# Editing a nanobody against a Drosophila shutdown-like protein

The target is inactive peptidyl-prolyl cis-trans isomerase shutdown-like isoform X1 from Drosophila miranda.

Target sequence: MGCPPRIRPRSDGLFKIEVLHFTLIGDSDAFASMAAVDRDKFAIVYPKALDMHMHGKDWVKRFRYRNAVTAFERAVSSLNYCRLANDEDERKQIALLITLNQNLMICYNKLHNPKRVCITMKALRRLTENKPSKAL

Starting nanobody, numbered sequentially rather than by an antibody scheme: QVQLQESGGGLVQPGGSLRLSCAASGLTSDDNRMSWYRQAPGKERELVATTRSGVGTTQYADSVKGRFTISRDNAKNTVSLQMNSLKPEDTAVYYCNLQEQDGNILSRYWGQGTQVTVSS

In silico complex, binder last:
Amino acid sequence: MGCPPRIRPRSDGLFKIEVLHFTLIGDSDAFASMAAVDRDKFAIVYPKALDMHMHGKDWVKRFRYRNAVTAFERAVSSLNYCRLANDEDERKQIALLITLNQNLMICYNKLHNPKRVCITMKALRRLTENKPSKAL
Amino acid sequence: QVQLQESGGGLVQPGGSLRLSCAASGLTSDDNRMSWYRQAPGKERELVATTRSGVGTTQYADSVKGRFTISRDNAKNTVSLQMNSLKPEDTAVYYCNLQEQDGNILSRYWGQGTQVTVSS
């Protein structure tokens, strides 16, 4: 039961909510810190990137290339920043990045954006040069 | 051209300590991730510790938490791994890894590795 502080008049039935808000802010800070630490894990990012890839492909089927680009670009960005646990993660990351960039190149071509096609080609070239290390 | 130079491996008794170091040169970005991976014989390479050039961005594998500490000198682009309370299970080749990003273009580089052996 505690004796929660009253700080603001905008939350009467929320005296609990303001106390919960302070507790949740503290817990929220710990939760946000924990979530920030885990947000770049490949195990967390990869399923989300696969989902974005599927949505991007659905947009392509509907000839909505700008929407597809948005989905594919978000997937690429999240995969590029993730931390990899092992060589299997690296193989999966590179494979999906290649597919995503190939789809981006198709979309940018349909959108008549040769500058972005060129950038995407460079990304694809770098991915093949960054082949996962041979099993050492 | 990016180059990674690792040092500090060796032979140590269980319970001992070692400090690994990796210096990166030729980087084109201030925003990058430097990591230590290790590969024991017959095993797949696994992440040990990682840090980005930003604040509060250090993470460890569960198997080394509390025993290993990664530290980074951003001015020199050097990462170090302090390994305490070493166990035979920590025996592996330790690799420095650098990941940098230029827009959507990902680049990743590996060091040649340094052997750490924990044995009586």

All structures and binding outcomes here are computed predictions, not measurements.

## 1. I105Y

I105, in the binder's CDR3, rests against target K122, A123 and R126. Making it tyrosine is predicted to impair binding severely. The variant has no reliable pose to inspect, but the rigid ring may be too large for this spot on the helix.

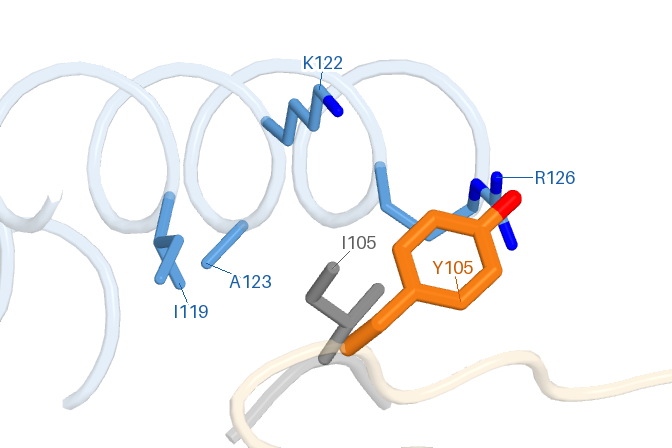
I105Y overlaid on the parent's pose, with the old side chain gray, the new one orange and target I119, K122, A123 and R126 blue. Each close-up shows one of several predicted models, with close polar atoms joined by dashes; the description keeps to bonds found in a majority of the models.

## 2. V55I+N104L

V55 in CDR2 makes no lasting contact, while N104 in CDR3 hydrogen-bonds to target E73, touches V76 and reaches N80 through its backbone. The pair is predicted to improve binding and becomes the parent. The leucine keeps the backbone bond and settles against V76, I119 and the target's own L104. Since I55 also stays clear of the target, covering this hydrophobic patch is the likelier explanation, though neither edit is tested alone.

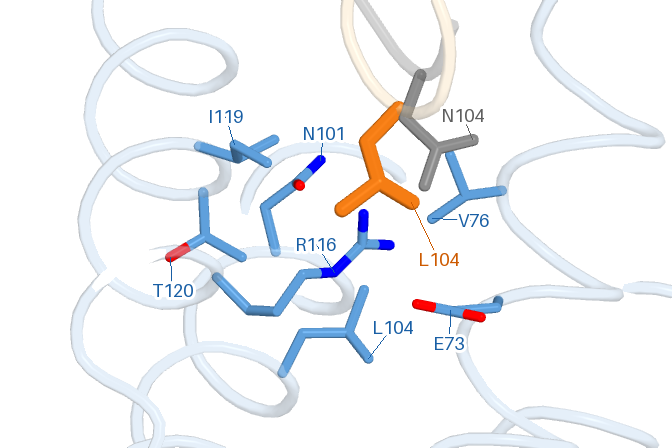
N104L among target E73, V76, L104 and I119.

## 3. Q99R

Q99 in CDR3 hydrogen-bonds to the backbone of target C82. Arginine here is predicted to improve binding, and it is carried forward. R99 lies along target L84, forms a salt bridge with E90 and hydrogen-bonds to Q93. Its reach and positive charge probably suit this site well enough to outweigh the contacts that binder R108 gives up there.

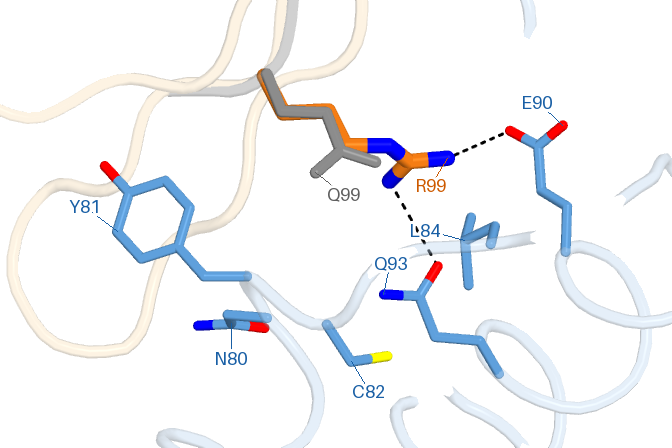
Q99R with target C82, L84, E90 and Q93.

## 4. I105D+S107Y

In the parent's CDR3, I105 touches target I119, K122, A123 and R126, and S107 hydrogen-bonds to R126. These edits are predicted to impair binding and are dropped. D105 gains a salt bridge to R126 but leaves I119 and K122, while Y107 lies against R126 and bonds to it. The new charge pair may not repay the lost hydrophobic contact, although the tyrosine could also contribute.

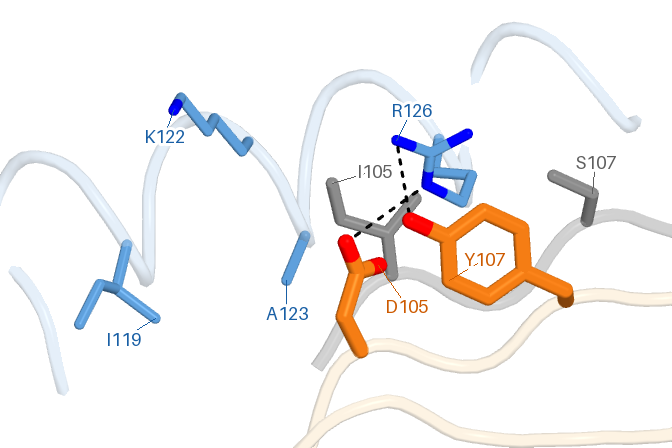
I105D+S107Y beside target I119, K122, A123 and R126.

## 5. L104V+L106I

Binder L104 now touches target E73 and V76, with its backbone bonded to N80, which binder L106 also contacts. Conservative as they are, the swaps are predicted to impair binding. I106 still meets N80, but V104 retains only the backbone bond. Valine is plausibly too short to reach the patch that leucine covers.

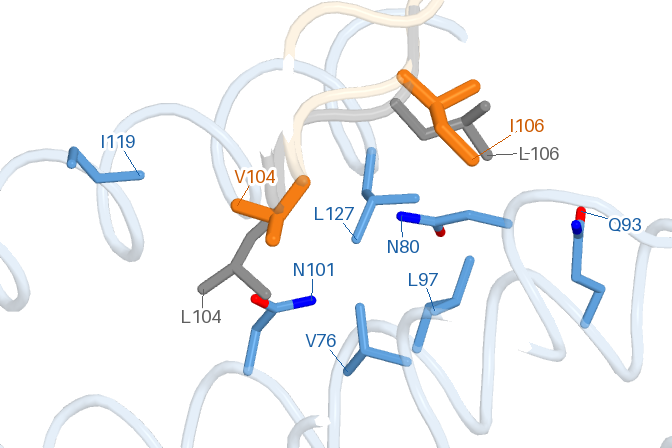
L104V+L106I near target V76, N80, L97 and I119.

## 6. R99Q+R108K

Both CDR3 arginines pair with target E90; R99 also contacts L84 and Q93, and R108 reaches I94 and the L127 backbone. Predicted binding is essentially unchanged, so the parent stays. Q99 only grazes the target, whereas K108 holds E90 and I94 and picks up Q93. The lysine may be compensating for what position 99 loses.

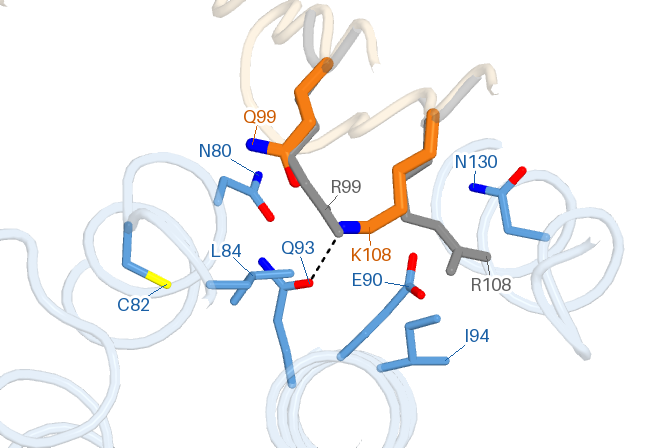
R99Q+R108K with target L84, E90, Q93 and I94.

## 7. Q59D+L106S

Q59 in CDR2 leans on target R83, and L106 in CDR3 on target N80. Changing both is predicted to impair binding. D59 makes a salt bridge to R83 and S106 a hydrogen bond to N80, but binder L104 loses its backbone bond to N80. Perhaps the bulk of L106 helps seat the loop, and the new polar contacts gain little over contact with water.

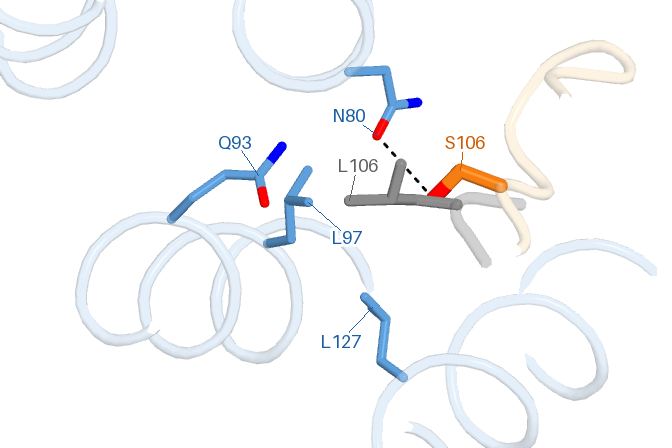
L106S near target N80, Q93, L97 and L127.

## 8. R33W+R99Q

R33 in CDR1 pairs with target D40 and bonds to the Y81 backbone; binder R99 engages L84, E90 and Q93. This variant is predicted to impair binding greatly. W33 touches D40 and R83 and keeps the Y81 bond, while Q99 bonds to the backbone of N80 and C82. The arginines' salt bridges go, as do contacts from binder D31 and N32 to Y81. A bulky ring may disturb CDR1 just as CDR3 loses some grip, but the effects cannot be separated.

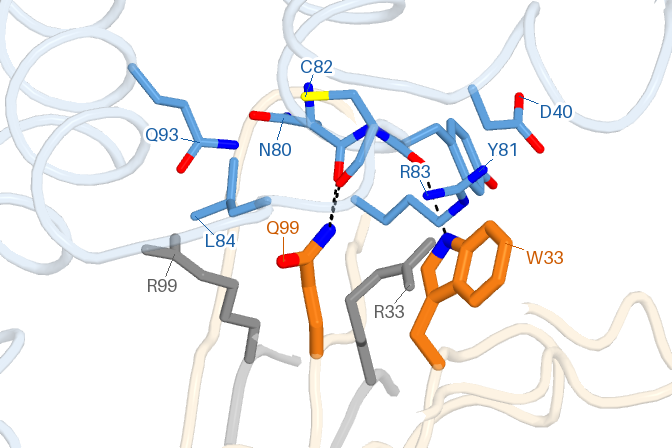
R33W+R99Q with target D40, N80, Y81, C82 and R83.

## 9. D31W+R33P

In CDR1, D31 and R33 both contact target Y81, and R33 also pairs with D40. Together the edits are predicted to impair binding sharply. W31 still touches Y81 but lacks the backbone bond of D31, P33 makes no stable contact, and binder N32 and R52 let go of Y81, with R52 turning to D40. Proline's constrained backbone or tryptophan's size could be distorting the loop.

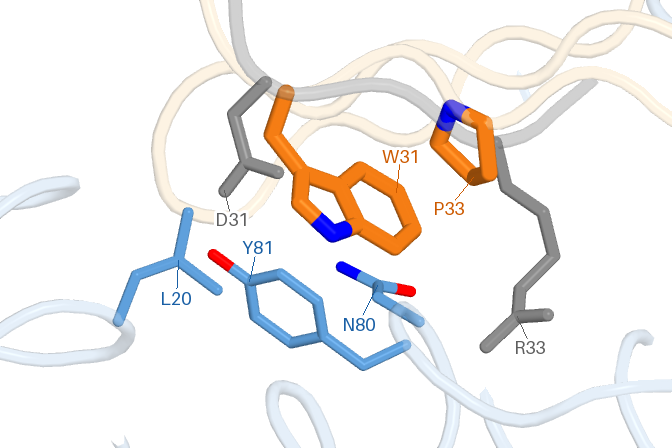
D31W+R33P near target L20, N80 and Y81, with the parent overlaid on the new pose.

## 10. Q101M+S107D

Q101 in CDR3 touches and hydrogen-bonds to target N80 and Y81, and binder S107 bonds to R126. The combination is predicted to improve binding, and both edits join the parent. M101 lies against N80 and Y81 without the hydrogen bonds, while D107 forms a salt bridge with R126. A flexible nonpolar chain suits an aromatic neighbor and an acid suits arginine, so either or both may account for the gain.

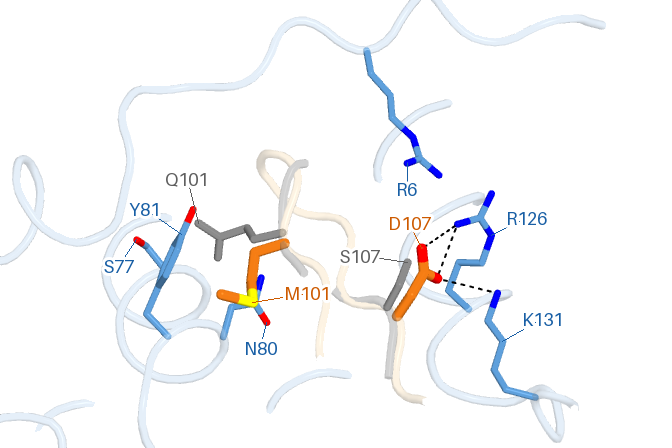
Q101M+S107D with target N80, Y81 and R126.

## 11. L104I+R108K

Binder L104 covers target V76, L104 and I119 and bonds to N80 through its backbone; binder R108 holds E90, I94 and the L127 backbone. The edits are predicted to impair binding by a wide margin. The pose shifts, I104 keeps only I119, and K108 engages E90 and Q93 as binder R99 loses them. Lysine was tolerated alongside Q99 in variant 6, so the trouble may be isoleucine's branching near the backbone, or competition between K108 and R99.

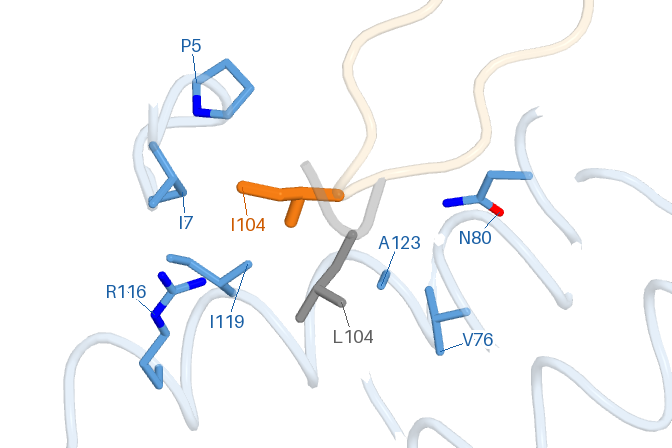
L104I with target V76, N80, I119 and A123.

## 12. G103I+I105M

G103 in CDR3 just brushes target P9 and N80, and binder I105 sits on K122 and A123. Replacing both is predicted to impair binding heavily. No dependable pose emerges, so contacts cannot explain it. The loop may need glycine's small size and flexibility, isoleucine's shape at 105, or both.

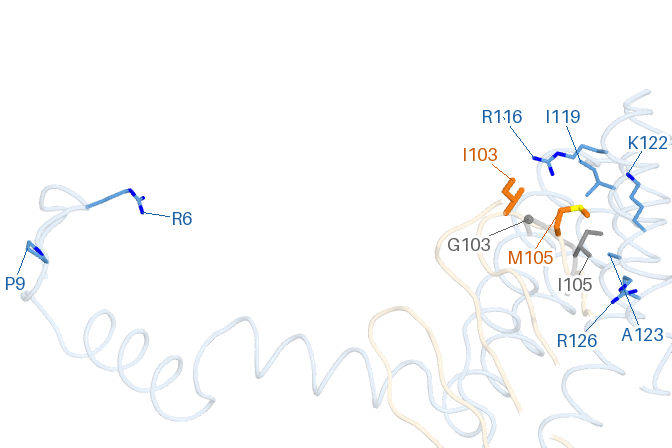
G103I+I105M near target P9, K122, A123 and R126.

## 13. D30Y+G103A

D30 in CDR1 forms a salt bridge with target R8, while binder G103 skims P9 and N80. This pair is predicted to impair binding strongly. Y30 makes no lasting contact, the A103 backbone bonds to N80 and Y81, and the pose moves, with binder D31 and R33 losing their bonds to Y81. Even a methyl group at 103 may reshape the loop, though losing the R8 pairing is another candidate.

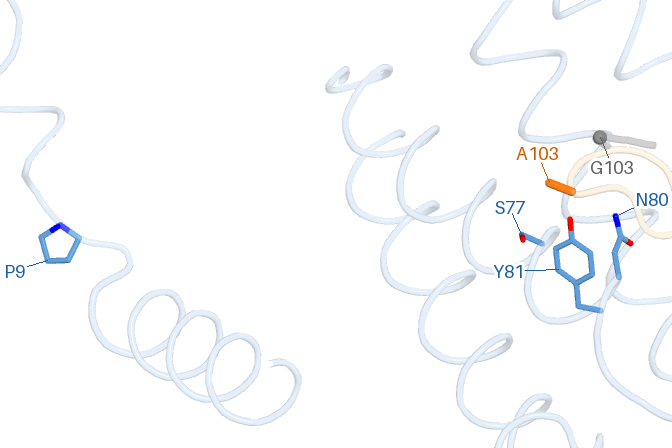
G103A with target P9, S77, N80 and Y81.

## 14. R33I

Binder R33 pairs with target D40, bonds to the Y81 backbone and touches R83. Isoleucine is predicted to leave binding about the same, and the parent is retained. I33 rests on Y81, binder R99 gains bonds to the N80 and C82 backbone, and framework E44 loses contacts with target N86 to E88. The D40 salt bridge thus looks dispensable, and its loss alone is unlikely to explain variants 8 and 9.

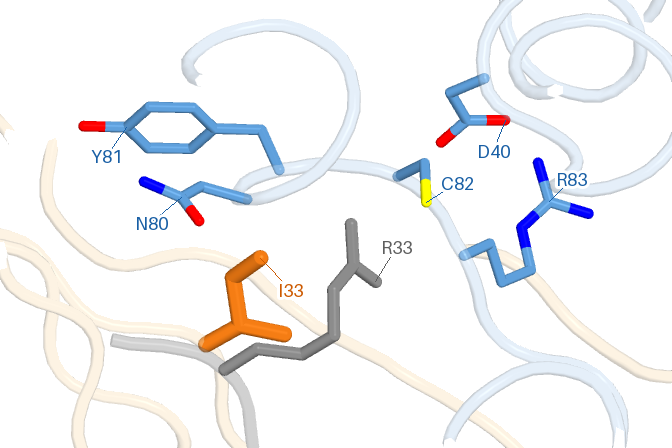
R33I with target D40, Y81 and R83.

## 15. D102E+R108G

In CDR3, D102 pairs with target R6, and R108 pairs with E90 while contacting I94 and L127. The variant is predicted to impair binding drastically. It yields no trustworthy pose, leaving the cause uncertain. Glycine removes a long cationic side chain and loosens the backbone, which seems more disruptive than lengthening an acid.

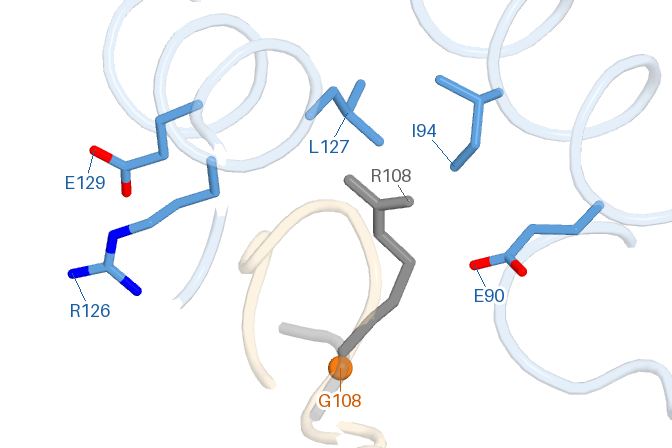
R108G overlaid on the parent's pose, near target E90, I94 and L127.

## 16. D31K+L104R

Binder D31 touches and hydrogen-bonds to target Y81, and binder L104 occupies the hydrophobic patch around V76. Making both basic is predicted to impair binding. K31 hardly reaches Y81. R104 keeps target V76 and L104, loses I119, and adds a salt bridge to E73 and a hydrogen bond to T120. Partly burying a charge may cost more than those bonds return, and the weaker Y81 contact may add to the loss.

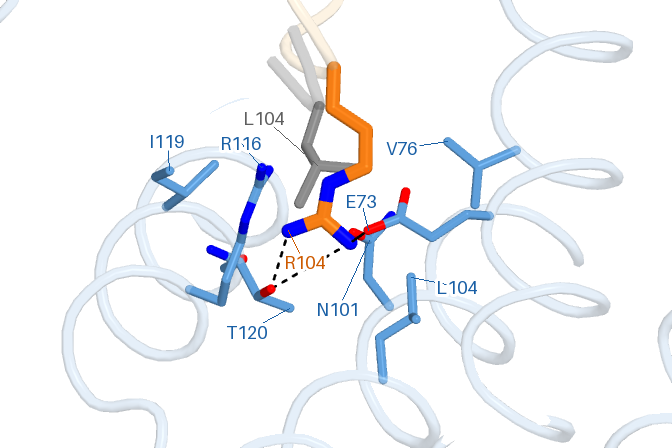
L104R among target E73, V76, L104, I119 and T120.

## 17. D107K

Binder D107 forms a salt bridge with target R126. Reversing its charge is predicted to impair binding, so aspartate stays. K107 still touches R126, but the pose shifts and binder R99 loses E90 and Q93. This single edit suggests that charge matters here, with attraction probably giving way to repulsion.

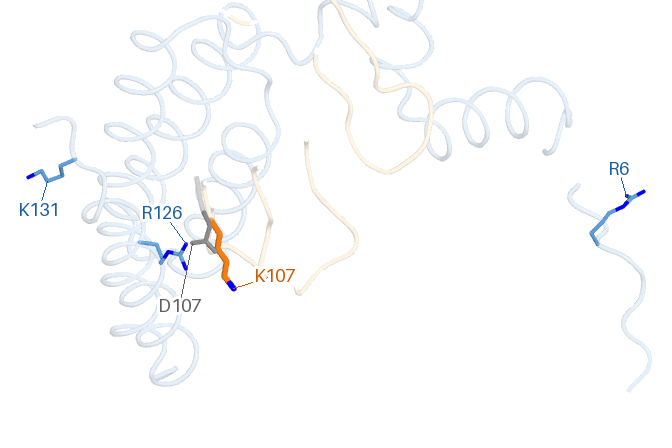
D107K with target R6, R126 and K131.

## The best design and what the target wants

Variant 10 is the best design, carrying V55I+Q99R+Q101M+N104L+S107D. It is predicted to improve binding greatly over the start, and its interface is modelled with confidence.

Final sequence: QVQLQESGGGLVQPGGSLRLSCAASGLTSDDNRMSWYRQAPGKERELVATTRSGIGTTQYADSVKGRFTISRDNAKNTVSLQMNSLKPEDTAVYYCNLREMDGLILDRYWGQGTQVTVSS

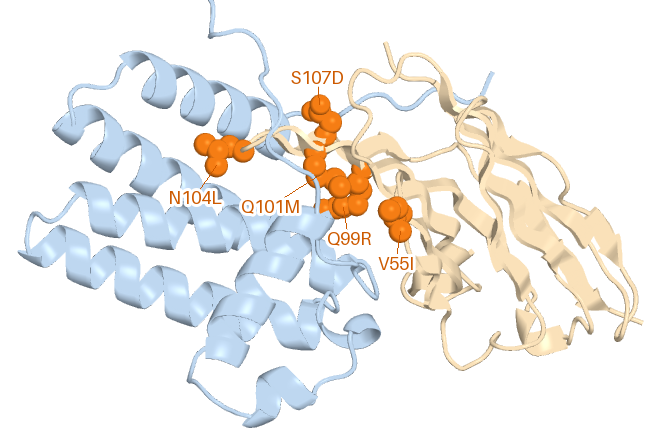
The final complex, with the target pale blue, the binder pale orange and the changed side chains as orange spheres.

The predictions favor a CDR3 with well-fitted nonpolar side chains flanked by complementary charges. Leucine at binder position 104 suits the patch of target V76, L104 and I119. Isoleucine at 105 suits K122 and A123, while methionine at 101 and leucine at 106 cover the region of N80 and Y81. Around them, the favored charges are acids at binder 107 and 102, facing target R126 and R6, and bases at 99 and 108, facing E90, although glutamine at 99 with lysine at 108 does about as well.

Elsewhere in the model, binder D30 pairs with target R8, binder D31, R33 and R52 gather around target Y81, and framework Y37, R45 and L47 hold target L84, A85 and D87, though no edit probes the framework. Position 33 accepts arginine or isoleucine.

The predictions argue most directly against tyrosine at 105 and lysine at 107. On the weaker evidence of paired edits, they also disfavor replacing G103, putting a β-branched or charged residue at 104, shrinking 106 or 108 to serine or glycine respectively, and introducing tryptophan or proline into CDR1. A new salt bridge does not ensure better predicted binding when it comes at the expense of nonpolar fit.